The binder covers a mostly helical surface on a STAS/SEC14 domain-containing protein from Pontibacter. Valines and an alanine form a small hydrophobic patch among polar side chains, and an adjoining loop presents a glutamine and a lysine. The binder is an antibody Fv, made of a heavy and a light variable domain. All structures and binding outcomes here come from computation, and none has been measured.

Target sequence, which may be one domain of the protein: MIIENPVLRLDYNPATDVLHVEWPDVKEYTVAEAEYAIESIVSTLRLYDIKYLLADTRKGVVEIPQERYKTIITNFAVSLVATRVRKLARVVPDLSLRAQAIQEVKQETQLKVEIQTFMNVEEATQWLTA

Starting design: VH: EVQLVQSGAEVKKPGESLKISCKGSGYSLDGVFIGWVRQMPGKGLEWMGMIYLSISFTFYSEKFKVQVTISADKSISTAYLQWSSLKASDTAMYYCARAYLLKGLKLDYWGQGTLVTVSS VL: DIVMTQTPLSLSVTPGQPASISCRSSQSLVYGNGKNALHWYLQKPGQSPQLLIYEASNRASGVPDRFSGSGSGTDFTLKISRVEAEDVGVYYCMQYFIGDNTFGQGTKVEIK

Predicted structure:
Amino acid sequence: MIIENPVLRLDYNPATDVLHVEWPDVKEYTVAEAEYAIESIVSTLRLYDIKYLLADTRKGVVEIPQERYKTIITNFAVSLVATRVRKLARVVPDLSLRAQAIQEVKQETQLKVEIQTFMNVEEATQWLTA
Amino acid sequence: EVQLVQSGAEVKKPGESLKISCKGSGYSLDGVFIGWVRQMPGKGLEWMGMIYLSISFTFYSEKFKVQVTISADKSISTAYLQWSSLKASDTAMYYCARAYLLKGLKLDYWGQGTLVTVSS
Amino acid sequence: DIVMTQTPLSLSVTPGQPASISCRSSQSLVYGNGKNALHWYLQKPGQSPQLLIYEASNRASGVPDRFSGSGSGTDFTLKISRVEAEDVGVYYCMQYFIGDNTFGQGTKVEIK
């Protein structure tokens, strides 16, 4: 099921309870666009009571300083506390991409969400639904 | 340099509404929580709740979640604590305090307190 | 719904003598890579609370080294190696999980 959004592709599969979020273009996002994207994802997760999130960032390269990126993902982590997400799969073009920032946020937020990073959607989906 | 300045003391009657403020300065709002703490006369500190300023996301202690509203206006770096209908039992000192999520959520700077007196 | 219990609730100390305050939580406060979600605050007479110890054992900026914190999991201790007149006030432990933070009841420290 495609959910209309001006910034992201949101594809929810009710049969697997997976929300597939995809960045359709390779371009630089503004901070405002990143914040809007987070709000859209979180409101969708809450509306459908979604347990599994696949975040596909392979096409959407975001040129943000590391400290600002850390702020953005921290906001996201705090927002996830109010959802029922159990697993988050990140799909990236390079396993080292933002790895330190992700690890710091995982260690500091007492988030009960399992988070793993993959280079392809097929492995990510297998892990989410296992 | 970091300051949290709270609004002045309030004298109210039961049933009246009230909104008190906590204005911050001297720090970045990124990753900041503003928490509210109640201290009833002669009693200890009670955690009321907090707001994550970056996205205005609120968390309440179970005791207070239906009794007060916590909100913020990021444009003026101000958090609020609000009652729709005060009770005499709301007579207390109210403190705000700042914490950063990724710095252990320690309350490192506190406001001066706002005394609220609710009496007939 | 984490309950924090402090002992003793009141402590009268001769100047220069040590003091020890215990804080026990109803649940483990360990998180991340072994950190403890526990802080200690001091409220001096007529003042706002101030941070004393964070994450069980780290002194806040400007806190004298006669203050130390220890413990892990459910049992924590604040020690003052030599109590001074300026140390009077009420000491609180606090657990800090997002969404449900809790203070202990407080320990009043007085000079004898």
């Amino acid at each position: 099921m495609i959910i209309e959004n001006p910034v992201l592709r949101l594809d929810y599969n009710p049969a697997t309870d997976v929300l597939h979020v995809e960045w359709p273009d390779v371009k630089e996002y503004t901070v405002a666009e990143a914040e809007y994207a987070i709000e859209s994802i979180v409101s969708t997760l809450r509306l459908y009571d979604i347990k599994y999130l696949l975040a596909d960032t392979r096409k959407g390269v975001v040129e943000i300083p590391q400290e600002r990126y850390k702020t953005i993902i921290t906001n996201f982590a705090v927002s996830l506390v109010a959802t029922r997400v159990r697993k988050l799969a990140r799909v990236v073009p390079d396993l080292s991409l933002r790895a330190q920032a992700i690890q710091e946020v995982k260690q500091e937020t007492q988030l009960k969400v399992e988070i793993q990073t993959f280079m392809n959607v097929e492995e990510a989906t297998q892990w989410l639904t296992a | 340099e970091v300051q949290l300045v709270q609004s002045g003391a309030e004298v109210k009657k039961p049933g009246e509404s009230l909104k008190i403020s906590c204005k911050g300065s001297g720090y970045s709002l990124d990753g900041v929580f503003i928490g509210w703490v109640r201290q009833m006369p002669g009693k200890g500190l009670e955690w009321m709740g907090m707001i994550y300023l970056s996205i205005s996301f609120t968390f309440y202690s179970e005791k207070f979640k239906v009794q007060v509203t916590i909100s913020a206006d990021k444009s003026i770096s101000t958090a609020y604590l609000q009652w729709s209908s005060l009770k005499a039992s709301d007579t207390a000192m109210y403190y705000c305090a700042r914490a950063y999520l990724l710095k252990g959520l320690k309350l490192d700077y506190w406001g001066q307190g706002t005394l609220v007196t609710v009496s007939s | 719904d984490i309950v924090m219990t402090q002992t003793p609730l009141s402590l009268s100390v001769t100047p220069g003598q040590p003091a020890s305050i215990s804080c026990r939580s109803s649940q483990s406060l360990v998180y991340g890579n072994g950190k403890n979600a526990l802080h200690w605050y001091l409220q001096k007479p007529g003042q706002s609370p101030q941070l004393l110890i964070y994450e069980a054992s780290n002194r806040a900026s400007g806190v004298p080294d006669r203050f130390s914190g220890s413990g892990s999991g459910t049992d924590f201790t604040l020690k003052i190696s030599r109590v001074e007149a300026e140390d009077v006030g009420v000491y609180y432990c606090m657990q800090y999980f997002i969404g449900d933070n809790t203070f202990g009841q407080g320990t009043k420290v007085e000079i004898k």

Numbering runs sequentially along each chain and follows no antibody scheme. Binder residues are marked heavy or light.

In the starting model, heavy F33, Y52, I55, F57 and F59 cover the helical stretch from target N75 to A82. Heavy L101 and L102, in CDR-H3, reach between that helix and the one carrying target E108 and T109. Light Y31 and F97 rest against target Q110, and light K35 forms a salt bridge with target E108, which also lies near the like charge of light E55. This design begins as the current lead.

Trial 1 makes the replacement heavy D30L in CDR-H1, where the aspartate only grazes target T71. The variant scores below the current lead. It has no reliably modelled pose, so the leucine's contacts are unknown. A position at the rim of the interface is probably exposed to water, which would suit a charged side chain better than a hydrophobic one.

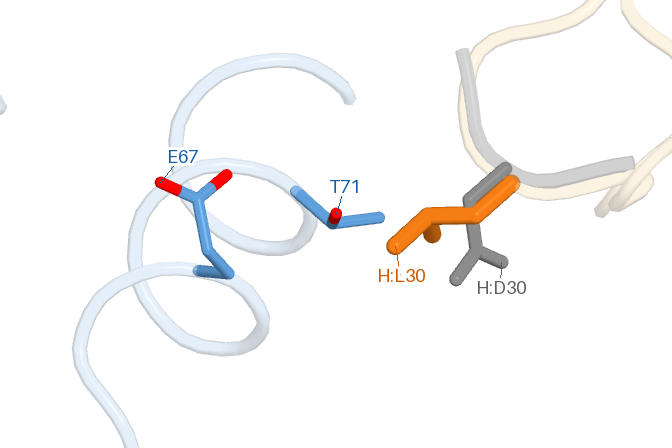
Heavy D30L is overlaid on the earlier pose near target E67 and T71, with the old side chain in gray, the new one in orange and target residues in blue. Here and below, any dashes link polar atoms that lie close in one sampled model; the text counts only contacts that most of the models share.

Trial 2 is heavy Y52N in CDR-H2. The tyrosine hydrogen-bonds to target N75 and lies against both N75 and V78. The replacement is expected to hurt, and the complex cannot be placed with confidence. Asparagine can form hydrogen bonds, but it is probably too short to reach as the tyrosine does, and it has no ring to cover the valine.

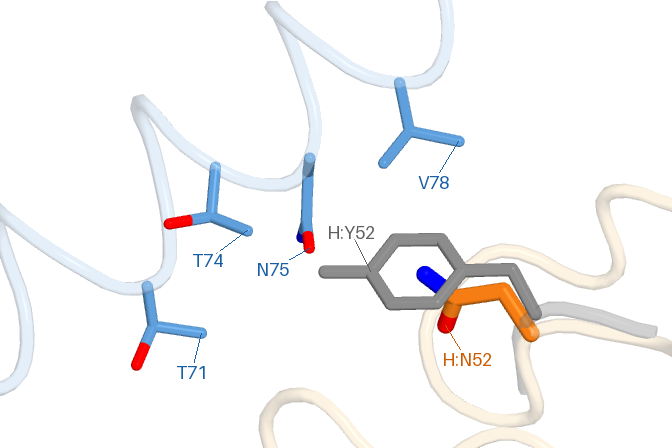
Heavy Y52N is overlaid on the earlier pose beside target T71, T74, N75 and V78.

Trial 3, heavy Y52L, puts a branched hydrophobic side chain in place of the same tyrosine over target N75 and V78. This design scores below the current lead, with an uncertain pose. Leucine could suit the valine, but the likely trouble is that it offers neither a flat ring nor a polar partner for target N75.

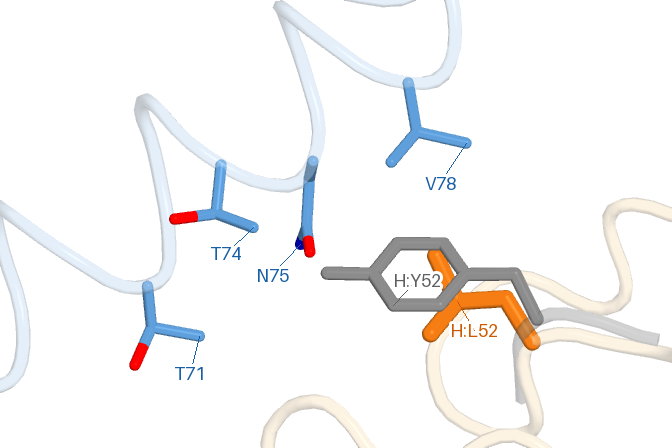
Heavy Y52L is laid onto the earlier pose with target T71, T74, N75 and V78.

Trial 4 moves to CDR-H3 with heavy L101H, at a leucine that sits against target T74 and T109. Histidine is expected to hurt binding here. No dependable structure shows what it touches. A plausible reading is that leucine fits the methyl groups of the threonines better than a rigid, more polar ring does.

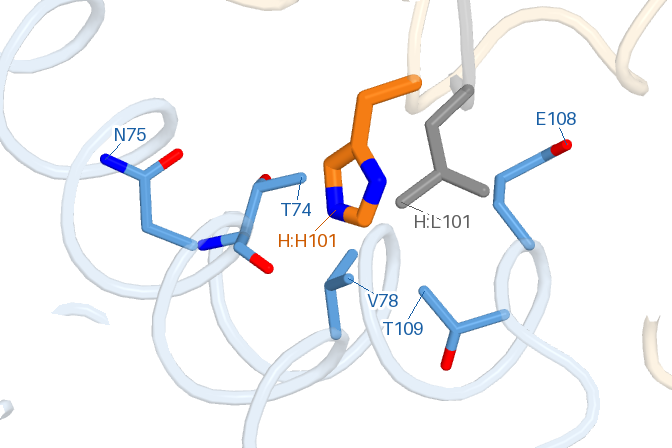
Heavy L101H is overlaid on the earlier pose among target T74, N75, V78, E108 and T109.

Trial 5 is light N33D in CDR-L1, where the asparagine brushes target Q107. The result scores below the current lead, and its placement is unresolved. Since the replacement keeps the shape and adds a negative charge, repulsion is a reasonable suspect: target E108 is the next residue along, and light E55 already brings an acid close to it.

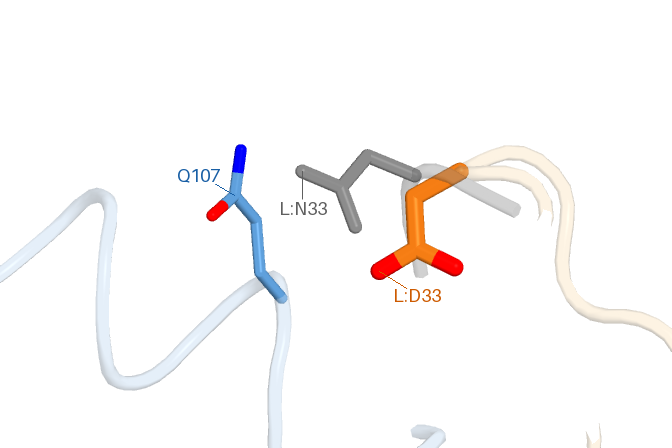
Light N33D is laid onto the earlier pose next to target Q107.

Trial 6, heavy Y52F, keeps the ring that lies on target N75 and V78 and removes only the hydroxyl. It scores below the current lead, which is still the starting design. Although no trustworthy pose emerges, so small a change suggests that the hydrogen bond to target N75 matters in its own right.

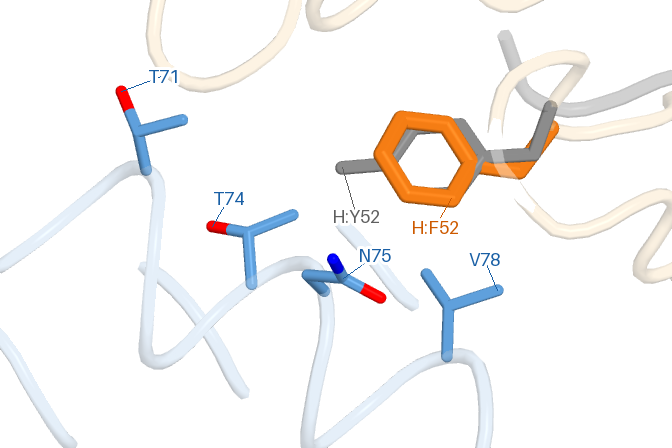
Heavy Y52F is shown with target T71, T74, N75 and V78.

Trial 7 makes the replacement light Y96M in CDR-L3, at a tyrosine with only marginal contact to target Q110. The variant scores far above the current lead and takes its place, so light M96 is carried forward. The methionine also barely reaches target Q110, and its own contacts do not explain the gain. Nearby, however, light I98 now meets target V78. The slimmer, more flexible side chain may let CDR-L3 settle closer to the hydrophobic patch.

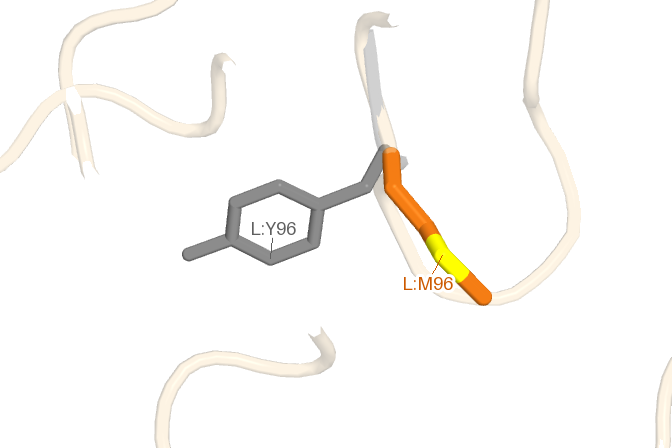
Light Y96M is shown with the old binder laid onto the new pose and no target residue close enough to draw.

Trial 8 is heavy Y52V, at the tyrosine that still bonds to target N75 and covers V78 in the new lead. Valine is expected to hurt greatly, and the model gives no firm pose. A short side chain that branches close to the backbone probably leaves a gap at the helix, and it cannot supply the hydrogen bond.

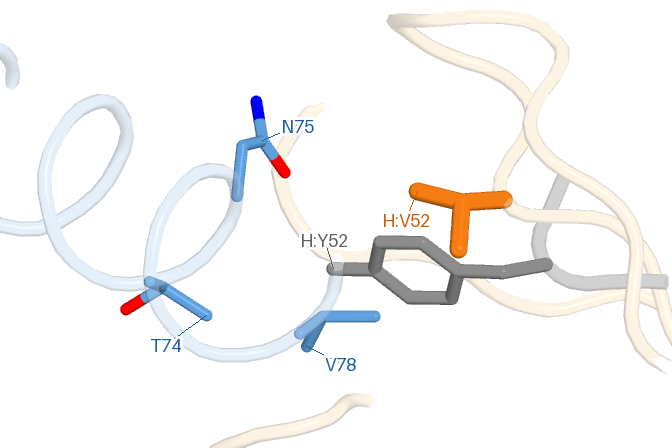
Heavy Y52V is shown beside target T74, N75 and V78.

Trial 9, light I98V, shortens a CDR-L3 isoleucine that touches target V78 and V81 and hydrogen-bonds through its backbone to target Q110. The variant scores about level with the current lead, and the isoleucine stays. Valine retains the contact with target V81, while the V78 contact and the backbone bond drop out. A similar branched hydrophobic side chain on target V81 appears to be enough in this setting.

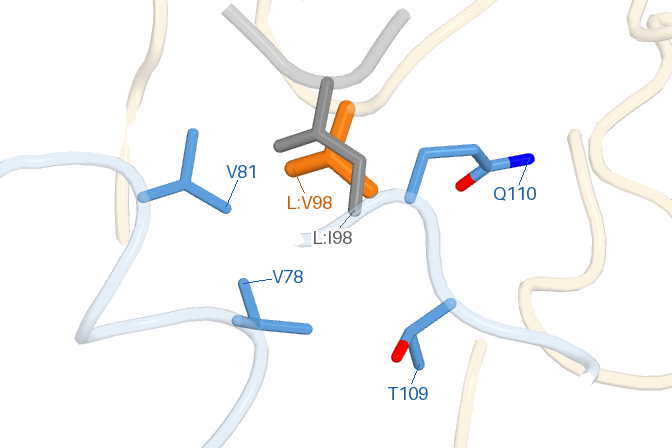
Light I98V is shown with target V78, V81, T109 and Q110.

Trial 10, heavy Y52W, enlarges the aromatic side chain that rests on target V78 and bonds to N75. It scores far below the current lead and yields no reliable set of contacts. Tryptophan can donate a hydrogen bond, but from a different place than tyrosine, and its wider ring may crowd the helix.

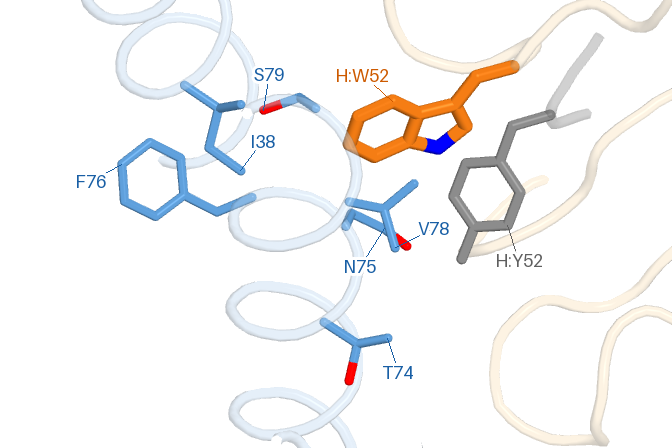
Heavy Y52W is shown among target I38, T74, N75, F76, V78 and S79.

Trial 11 is heavy Y52A, which trims the tyrosine on target N75 and V78 to a methyl group. The replacement is expected to hurt badly. The pose is again uncertain, but losing both the ring and the hydroxyl is the likely cause. The replacements at this position together suggest that the site needs tyrosine's particular pairing of shape and polar tip.

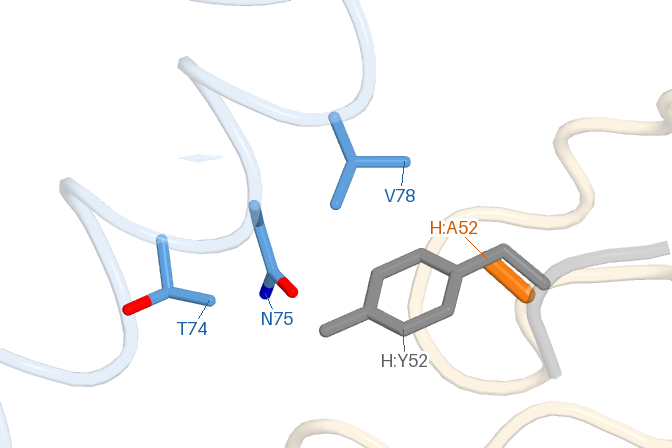
Heavy Y52A is shown next to target T74, N75 and V78.

Trial 12 returns to CDR-L3 with light F97P, at a phenylalanine that lies against target Q110. The design scores far below the current lead, without a credible pose. Proline removes the aromatic surface, restricts the backbone and lacks an amide hydrogen. It may therefore both lose the glutamine contact and distort the loop, and this trial cannot separate the two effects.

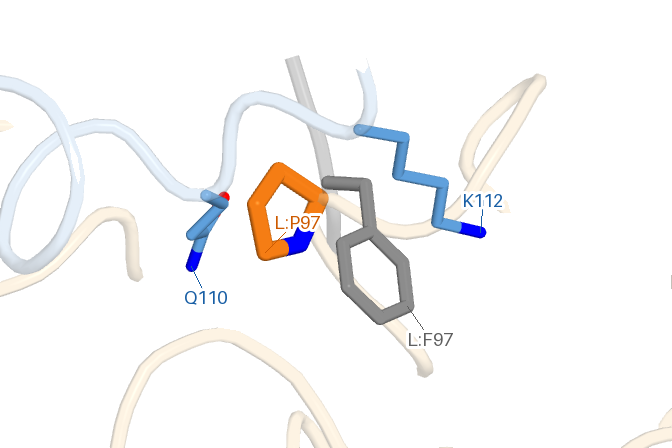
Light F97P is overlaid on the earlier pose near target Q110 and K112.

Trial 13 is heavy F57I in CDR-H2, where the phenylalanine touches target A82. The replacement is expected to help, and it joins light M96 in the current lead. The isoleucine contacts target S79 instead, about one helical turn away, while light I98 loses its contact with target V78. A compact side chain may sit more easily against this part of the helix, though the contacts alone do not make the reason clear.

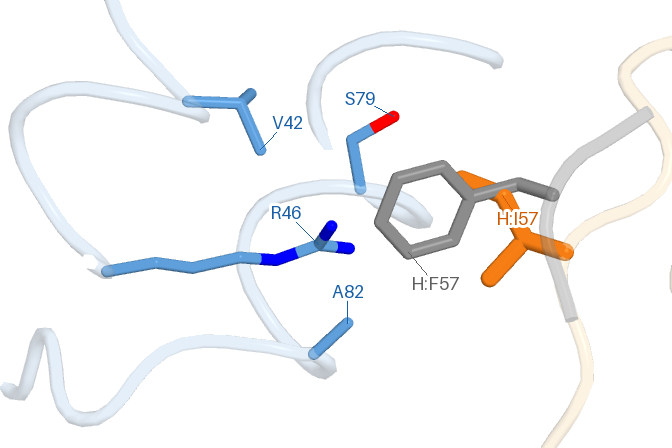
Heavy F57I is shown with target V42, R46, S79 and A82.

Trial 14 is light I98Q, at an isoleucine that now rests on target V81 alone. The variant scores far below the current lead. The glutamine leaves the valine for target Q110, L111 and K112, bonding through its own backbone to Q110 and also to the backbone of L111. Light K35 gains a salt bridge with target E108, but light F97 comes off target Q110. The new polar bonds probably fail to repay the lost packing, since polar groups must give up water to form them.

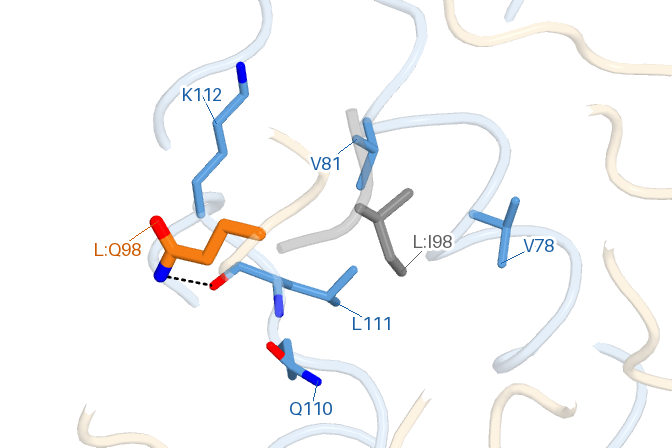
Light I98Q is shown among target V78, V81, Q110, L111 and K112.

Trial 15 makes the replacement heavy L102F in CDR-H3, where the leucine of the current lead touches target E108. The variant scores above that lead and replaces it. Phenylalanine keeps the contact with target E108 and also reaches T74, while heavy L101 shifts from target T74 to E108. Light I98 gains a contact with target T109 and a backbone hydrogen bond to Q110, and light N33 parts from target Q107. The larger ring seems to bridge the two helices better, although the shifts around it may contribute.

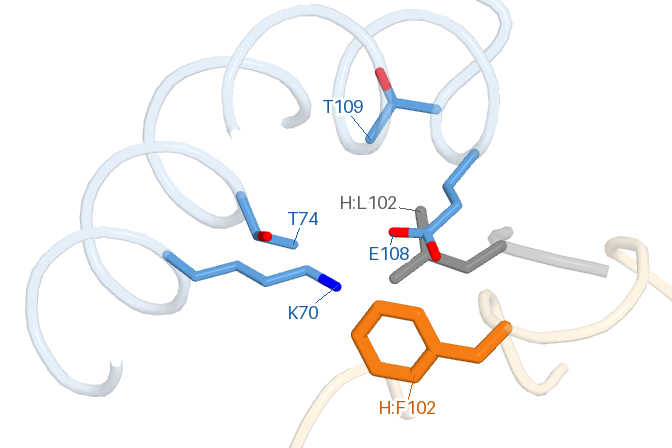
Heavy L102F is shown with target K70, T74, E108 and T109.

The best design of the series carries light Y96M, heavy F57I and heavy L102F. It scores far above the starting design, and its interface is predicted with confidence.

Its sequence: VH: EVQLVQSGAEVKKPGESLKISCKGSGYSLDGVFIGWVRQMPGKGLEWMGMIYLSISITFYSEKFKVQVTISADKSISTAYLQWSSLKASDTAMYYCARAYLFKGLKLDYWGQGTLVTVSS VL: DIVMTQTPLSLSVTPGQPASISCRSSQSLVYGNGKNALHWYLQKPGQSPQLLIYEASNRASGVPDRFSGSGSGTDFTLKISRVEAEDVGVYYCMQMFIGDNTFGQGTKVEIK

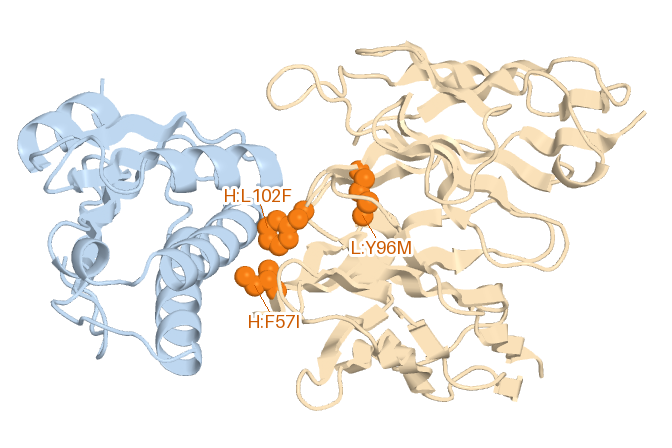
The whole final complex is shown with the target in pale blue, the binder in pale orange and the side chains that differ from the start as orange spheres.

On this target, the predictions favor a binder that covers the patch at target V78 and V81 with hydrophobic side chains and places hydrogen bonds at its edges. Heavy 52 calls for tyrosine, which covers target V78 while bonding to N75. Heavy 57 does better with isoleucine, near target S79, than with phenylalanine. In CDR-H3, leucine at heavy 101 and phenylalanine at heavy 102 span target T74, E108 and T109. Heavy F33, I55, F59 and L105, light Y31 and a salt bridge from heavy framework K74 to target E35 complete the modelled interface, but no trial tests them.

Around target Q110, the predictions favor methionine at light 96, phenylalanine at light 97, and isoleucine or valine at light 98. In the best design, the backbones of light M96 and I98 bond to that glutamine. The choices expected to hurt are any of the tested substitutes for heavy Y52, leucine at the peripheral heavy 30, histidine at heavy 101, aspartate at light 33, proline at light 97 and glutamine at light 98, even though that glutamine adds hydrogen bonds.